# Designing a minibinder for a tail assembly chaperone

The target is a tail assembly chaperone E/41/14-like protein from Bacillota.

Target sequence: MANKHRGIVEIELDKPRNLRYTLNALAEIEDKLGVNVGEMDGANLGIKAIRVILWAGLIHEDTELTETQVGEMVDFENFAQVQEKIAAAFEVATRKNV

Starting binder: MKEEIKEVKKMVEEELKKQDKEFKKVQKKLLELIDDPDLDEKIREKLYEIYYRVSMEKISKILRFFAIINELEELLKNA

Modelled complex:
């Protein structure tokens, strides 16, 4: 469930973690994927992109976290949760405290 | 039942394509406004923030559609 006071979304991975997409997180996504956020669509949001996006949303709480470690937290059983939680975190990030 | 689930899945995929196109139209218009050399720089910055917010909404929608499509695929495999 989203915590709208902090703009974070809770996700269950190796342990409970919090997703948050700041401008720094978006910059990291763009650097790693080589495309800017505006150019992302259904053709380029595959499994590899989702893992980068997930990683970028987690590093605010764990700056030592690597993409490889994040990739090990995701499997076919939790992938749908991961997709939904990222979507919720992006939605919360766009809404700011209106 | 399988055929009805396949039909729903196809309808979801078609809706995703439609929403992707609509987001891209908004993004294109925003970029056209942002590229106007006579535009006030404060307004340009605001439009660019809106462009990124629209982009994040698009990504959120796509991911939710992917999750729905994946759930329908799993029903088809188990049917």
């Amino acid at each position: 469930m989203a915590n709208k006071h902090r703009g974070i979304v809770e996700i269950e991975l190796d342990k409970p973690r919090n997703l948050r997409y700041t401008l720094n997180a978006l910059a990291e996504i763009e650097d790693k994927l080589g495309v800017n956020v505006g150019e992302m669509d259904g053709a380029n949001l595959g499994i590899k992109a989702i893992r980068v996006i997930l990683w970028a949303g987690l590093i605010h709480e764990d700056t030592e976290l690597t993409e490889t470690q994040v990739g090990e937290m995701v499997d076919f059983e939790n992938f749908a949760q991961v997709q939904e939680k990222i979507a919720a975190a992006f939605e919360v990030a766009t809404r700011k405290n209106v | 039942m399988k055929e009805e689930i396949k039909e729903v899945k196809k309808m979801v995929e078609e809706e995703l394509k439609k929403q992707d196109k609509e987001f891209k139209k908004v993004q294109k218009k925003l970029l056209e406004l942002i590229d106007d050399p006579d535009l006030d720089e404060k307004i340009r910055e605001k439009l660019y923030e809106i462009y990124y917010r629209v982009s994040m909404e698009k990504i959120s929608k796509i991911l939710r559609f992917f999750a729905i499509i994946n759930e329908l695929e799993e029903l088809l495999k188990n049917a």

All structures and binding outcomes here are computed predictions, not measurements.

## Along the binder's second helix

Is S60F/A67Y predicted to bind more tightly than the starting design, our first reference? Binder S60 rests on target A87 and hydrogen-bonds to its backbone, while binder A67 grazes target A80 and Q83.

No, it is predicted to bind far less tightly, and is dropped. No reliable bound arrangement emerges. One or both aromatic rings may be too bulky where the helices meet.

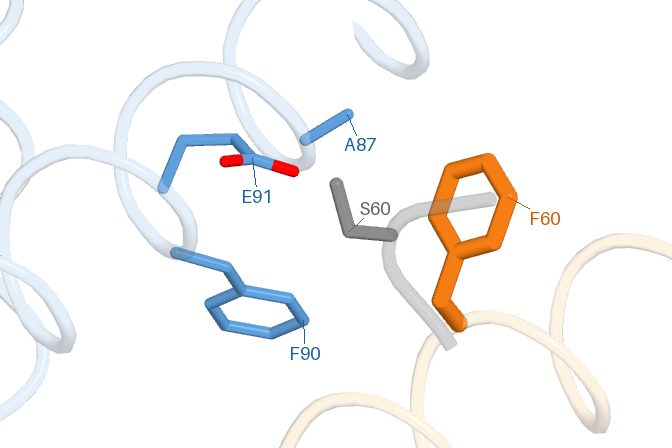
S60F near target A87, F90 and E91, with the old side chain gray, the new one orange and target residues blue. Throughout, dashed lines are the polar contacts of just the one model drawn; a bond that most other predictions lack is treated as absent in the text.

What does E74R do to modelled binding? The binder's E74 has no stable contact with the target.

It enhances predicted binding and becomes the reference. R74 hydrogen-bonds to the backbone of target F76 and forms a salt bridge with target E77. Replacing a negative charge near that glutamate probably helps.

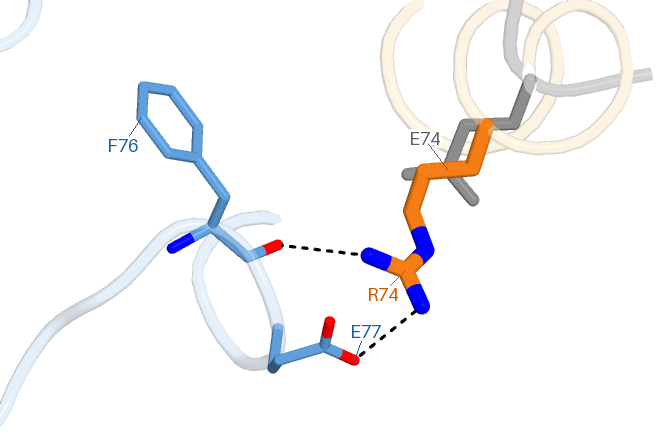
E74R beside target F76 and E77.

What is the verdict on S60A, which removes the hydroxyl that bonds to target A87's backbone?

The prediction is neutral, so serine stays. A60 sits against target A87 and E91, and this small nonpolar contact may make up for the hydrogen bond.

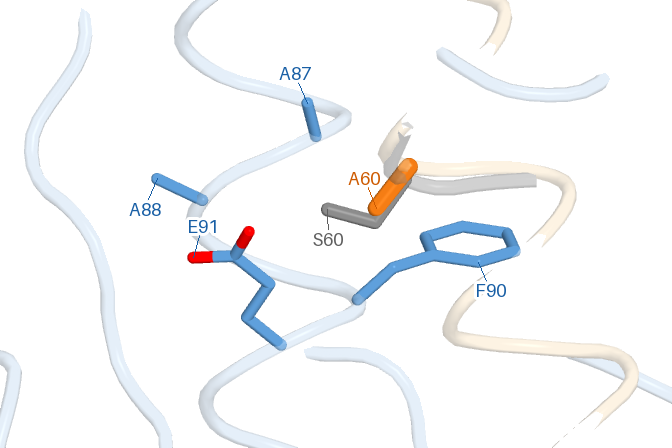
S60A with target A87, A88, F90 and E91.

Is E57L/N70L expected to bind more tightly than the reference? Binder E57 touches and hydrogen-bonds to target T94, while binder N70 lies on target F79 and hydrogen-bonds to target Q83.

Yes, it is predicted to bind more tightly, and both leucines carry forward. L57 still meets target T94, and L70 covers target F79 and A80. Leucine plausibly suits that nonpolar pair, and losing E57 may ease repulsion from target E91, but the two effects cannot be separated.

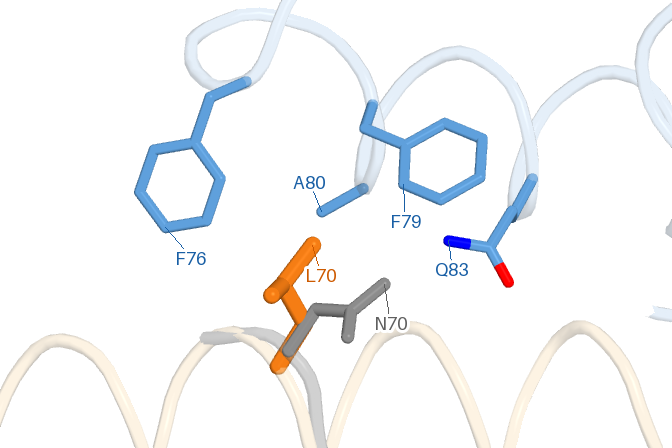
N70L among target F76, F79, A80 and Q83.

How does D35N/F66N affect predicted binding? Binder D35, on the first helix, makes no lasting target contact, while F66 leans on target G42 and L45.

Modelled binding improves, making this the reference. N66 hydrogen-bonds to target Q83, N35 stays out of contact, and binder L63 regains a contact with target A87. Asparagine may replace the polar partner that Q83 lost with N70L, although D35N could also contribute by making the binder less negative.

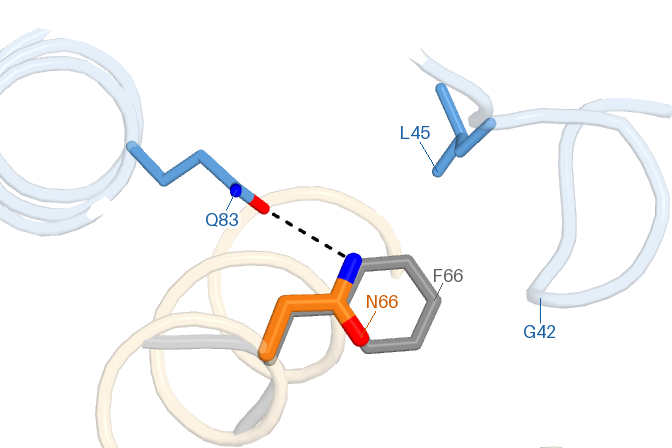
F66N with target G42, L45 and Q83.

## The target's loop and the helix beside it

What is the verdict on K58R/L63K? Binder K58 hydrogen-bonds to the target's loop backbone at G38 and M40, and binder L63 nestles among target I50, Q83, I86 and A87.

It is strongly detrimental to predicted binding and is discarded. The variant cannot be placed reliably on the target, so its contacts are unknown. Burying lysine's charge in a largely hydrophobic site is a likely cost, though arginine may also fit the loop poorly.

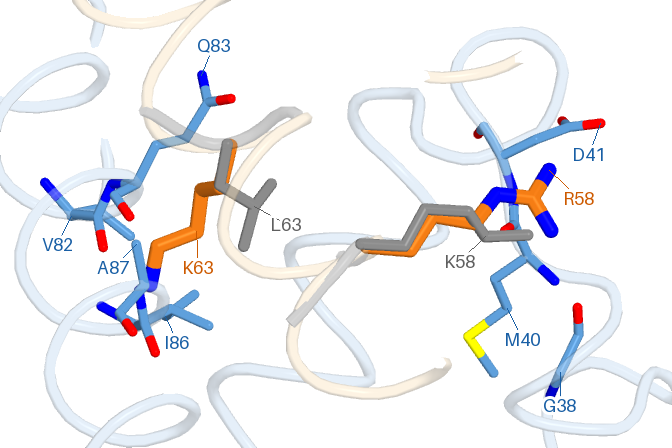
L63K and K58R overlaid on the reference pose, with target G38, M40, Q83, I86 and A87.

Is Q27W/R74I predicted to tighten binding? Binder Q27 and R74 each hydrogen-bond to the target's backbone, at G38 and F76 respectively.

No, computed binding is weaker, and the reference stands. W27 lies against target G38 and E39, while I74 has no consistent partner. The salt bridge from binder R64 to target E84 also disappears. The new packing may not repay these combined polar losses.

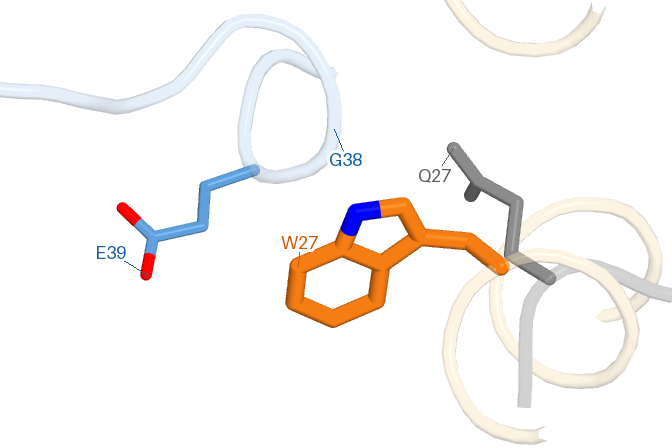
Q27W beside target G38 and E39.

What does A67V/R74Y do to computed binding? Binder A67 sits against target A80 and E84, and R74 bonds to target F76's backbone.

Predicted binding is about unchanged, and neither substitution is kept. V67 adds a contact with target Q83, Y74 makes no steady contact, and binder L70 loses target F79. Valine apparently fits, and the arginine's hydrogen bond is either dispensable here or offset by the extra packing.

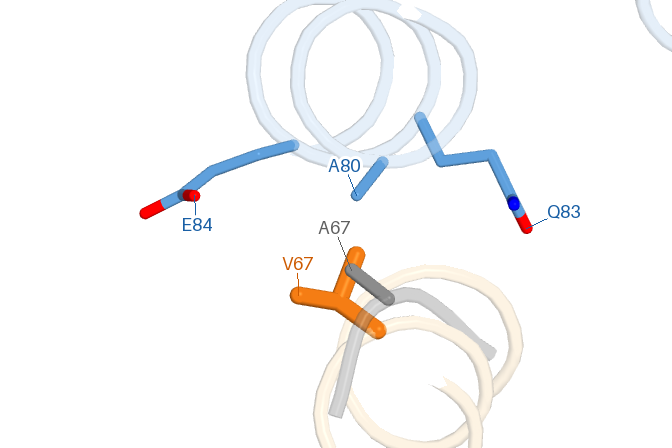
A67V with target A80, Q83 and E84.

What is the verdict on D20Y/R64M? Binder D20 lies near the similarly charged target D41. Binder R64 touches target A87 and forms salt bridges with target E84 and E91.

It is neutral in the prediction, so the reference holds. Y20 touches and hydrogen-bonds to target D41, and M64 rests on target E84 and A87. These gains may balance the loss of both the arginine's salt bridges and the one from binder K24 to target D41.

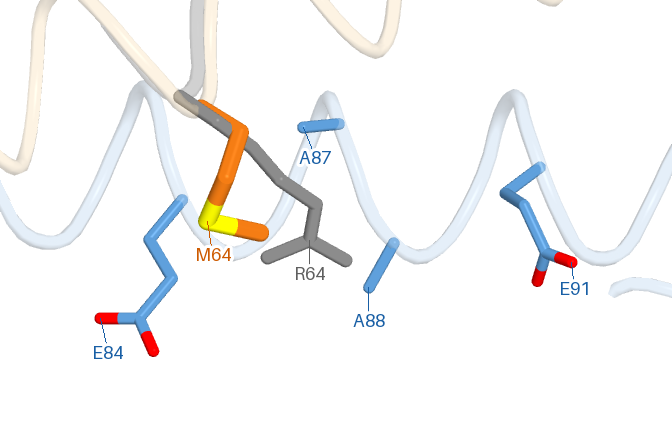
R64M with target E84, A87, A88 and E91.

## Around target F90 and T94

Is M56Q/R74Q predicted to bind more tightly than the reference? Binder M56 reaches target L26, F90 and T94, while R74 holds target F76's backbone.

No, it is expected to bind less tightly and is set aside. Q56 retains only target T94, and Q74 just brushes target F76. A polar amide is probably a poor match for the hydrophobic surface that methionine covers, though R74Q may share the blame.

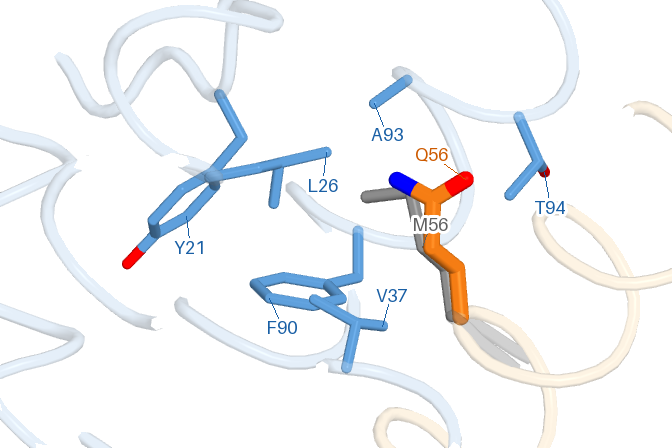
M56Q among target L26, V37, F90 and T94.

What does S60A do to modelled binding now that E57L/N70L and D35N/F66N are in place? Binder S60 still touches target A87 and bonds to its backbone, and here it also hydrogen-bonds to target E91.

It enhances predicted binding and joins the reference. A60 fits against target A87 and E91, while binder R64 loses its salt bridge to target E84. Alanine favors helices and is easier to bury than serine, which may matter more near binder L57. Its contacts match those in the earlier, neutral variant, however, so they do not explain the difference.

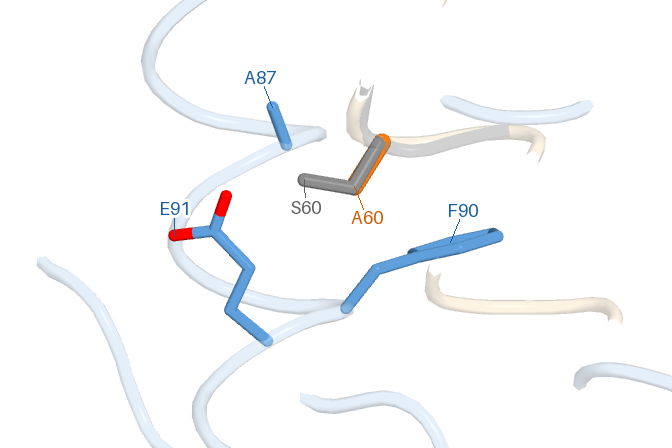
S60A beside target A87, F90 and E91.

What is the verdict on M56K/R64Y? Binder M56 covers target L26, F90 and T94, while R64 touches target A87 and pairs with the charge of target E91.

It is detrimental to modelled binding and is not kept. K56 still meets target F90 and T94 but loses L26. Y64 lies on target E84 and A87 and hydrogen-bonds to target E91 and the A88 backbone. Both replacements of M56 lose target L26, suggesting that this hydrophobic contact matters, though neither is tested alone.

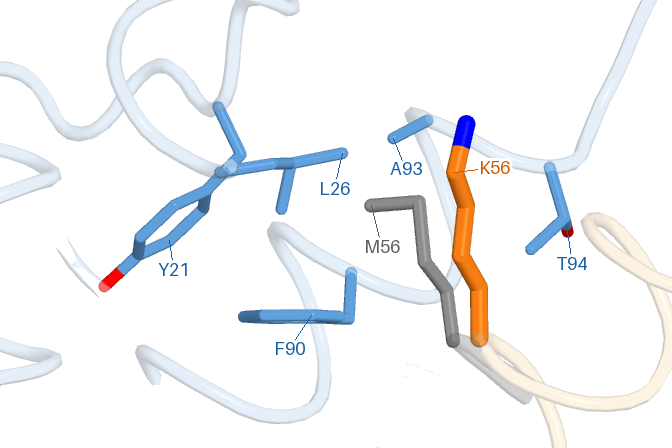
M56K with target Y21, L26, F90 and T94.

## The edges of the interface

Is I68A/R74K expected to tighten binding? Binder I68 has no regular target partner, while R74 bonds to target F76's backbone.

No, it is predicted to bind about as tightly, and the reference stays. A68 remains out of contact, and K74 bonds to the backbone of target E77 instead. Lysine seems able to play a similar role as a flexible, positive hydrogen-bond donor.

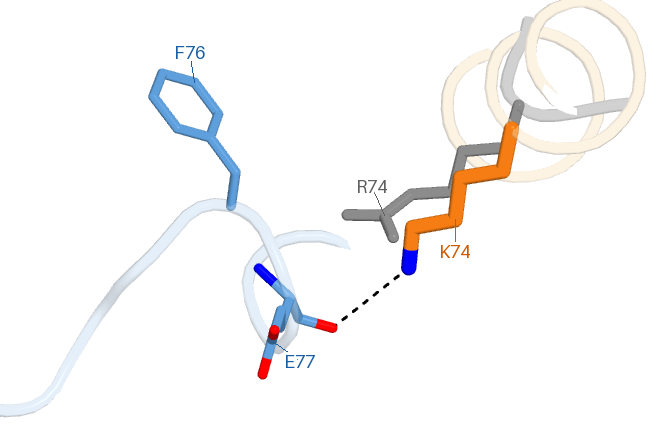
R74K beside target F76 and E77.

How does K46R affect predicted binding? The binder's K46 makes no persistent contact with the target.

It leaves computed binding essentially unchanged and is not adopted. R46 comes near target K96, another positive charge, but gains no favorable contact. Any repulsion appears to matter little.

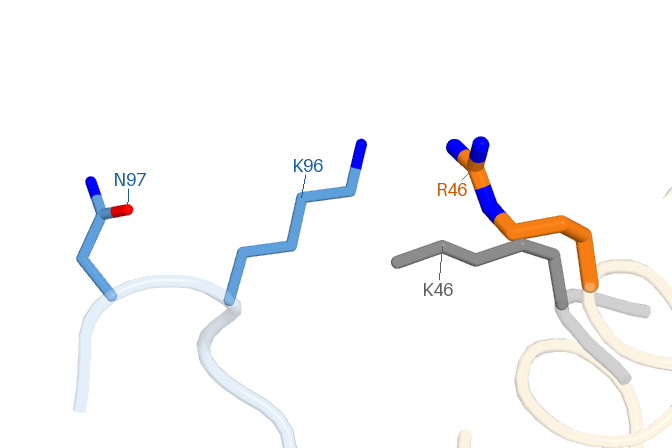
K46R near target K96 and N97.

## The hydrophobic center

What is the verdict on D20N/I59S? Binder D20 only skims target D41, whereas I59 is tucked against target M40, L45 and F90.

It is strongly detrimental to predicted binding and is dropped. N20 remains marginal. S59 hydrogen-bonds to target V37's backbone and still touches target F90, but loses M40 and L45. Binder L63 also loses target I50. The likeliest cause is that small, polar serine leaves the hydrophobic center underfilled, although the substitution is not isolated.

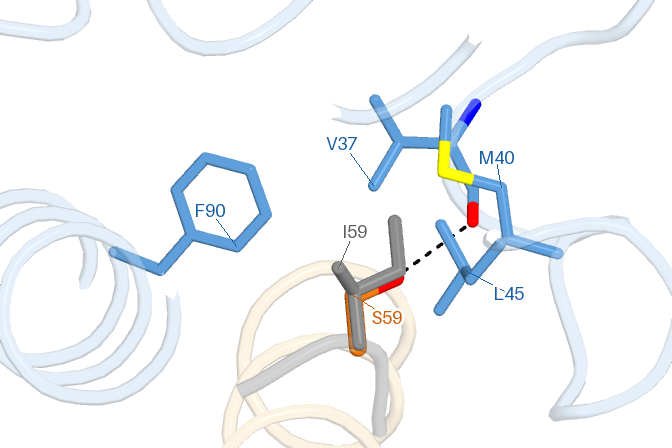
I59S among target V37, M40, L45 and F90.

Is E49T/L63I expected to bind more tightly than the reference? Binder E49 has no stable target contact, while L63 meets target I50, Q83 and I86.

No, predicted binding is far weaker, and the reference holds. T49 makes no steady contact either. I63 keeps target I50 and Q83 but trades I86 for A87, and binder N66 loses its hydrogen bond to Q83. Isoleucine branches closer to the backbone than leucine, so shape may matter here as well as hydrophobicity. Threonine could also destabilize the helix.

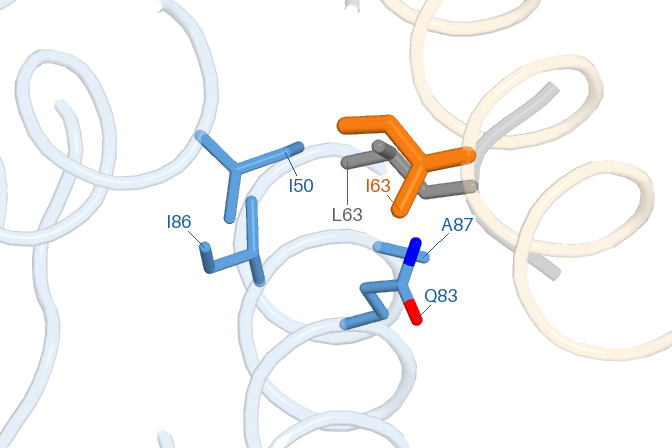
L63I with target I50, Q83, I86 and A87.

What does L57K/L63Q do to predicted binding? Binder L57 lies on target E91 and T94, and L63 on target I50, Q83 and I86.

It greatly impairs modelled binding and is discarded. K57 hardly reaches target T94, while Q63 touches target I86 and A87 but loses I50 and Q83. Binder N66 again loses its hydrogen bond. Every variant replacing L63 fares far worse, which points to a need for leucine, though each carries a second substitution.

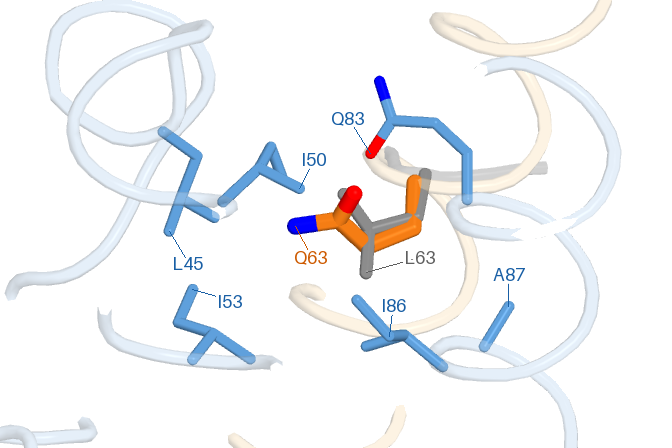
L63Q among target L45, I50, Q83, I86 and A87.

## The whole interface

The best design carries D35N/E57L/S60A/F66N/N70L/E74R. It is predicted to bind far better than the starting binder, and its interface is modelled with confidence.

Final binder: MKEEIKEVKKMVEEELKKQDKEFKKVQKKLLELINDPDLDEKIREKLYEIYYRVSMLKIAKILRFNAIILELERLLKNA

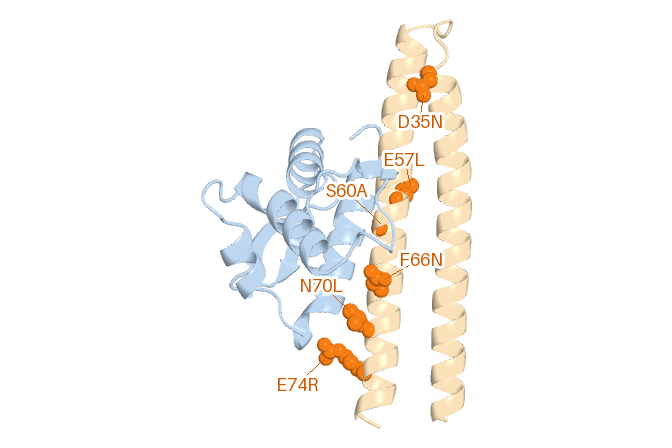
The final complex, with the target pale blue, the binder pale orange and side chains that differ from the start as orange spheres.

The predictions favor a hydrophobic core on the binder's second helix: M56 against target L26 and F90, I59 against target M40, L45 and F90, and L63 against target I50 and I86. Variants with polar or charged residues at these positions all lose predicted binding, as does one with isoleucine at 63, though this evidence comes from paired substitutions.

Around that core, they favor a small alanine at binder position 60 and accept alanine or valine at 67, while aromatic rings at both together are best avoided. Leucines at 57 and 70 are favored as a pair, and asparagine at 66, introduced alongside D35N, gives target Q83 a polar partner.

At the rim, binder K24 pairs with target D41, and binder Q27 and K58 hold the target's loop backbone. Near target E77, the predictions prefer arginine to glutamate at binder position 74, with lysine or tyrosine tolerated in the combinations tried. They leave more freedom at these edges than at the center, where they favor nonpolar side chains of closely matching shape.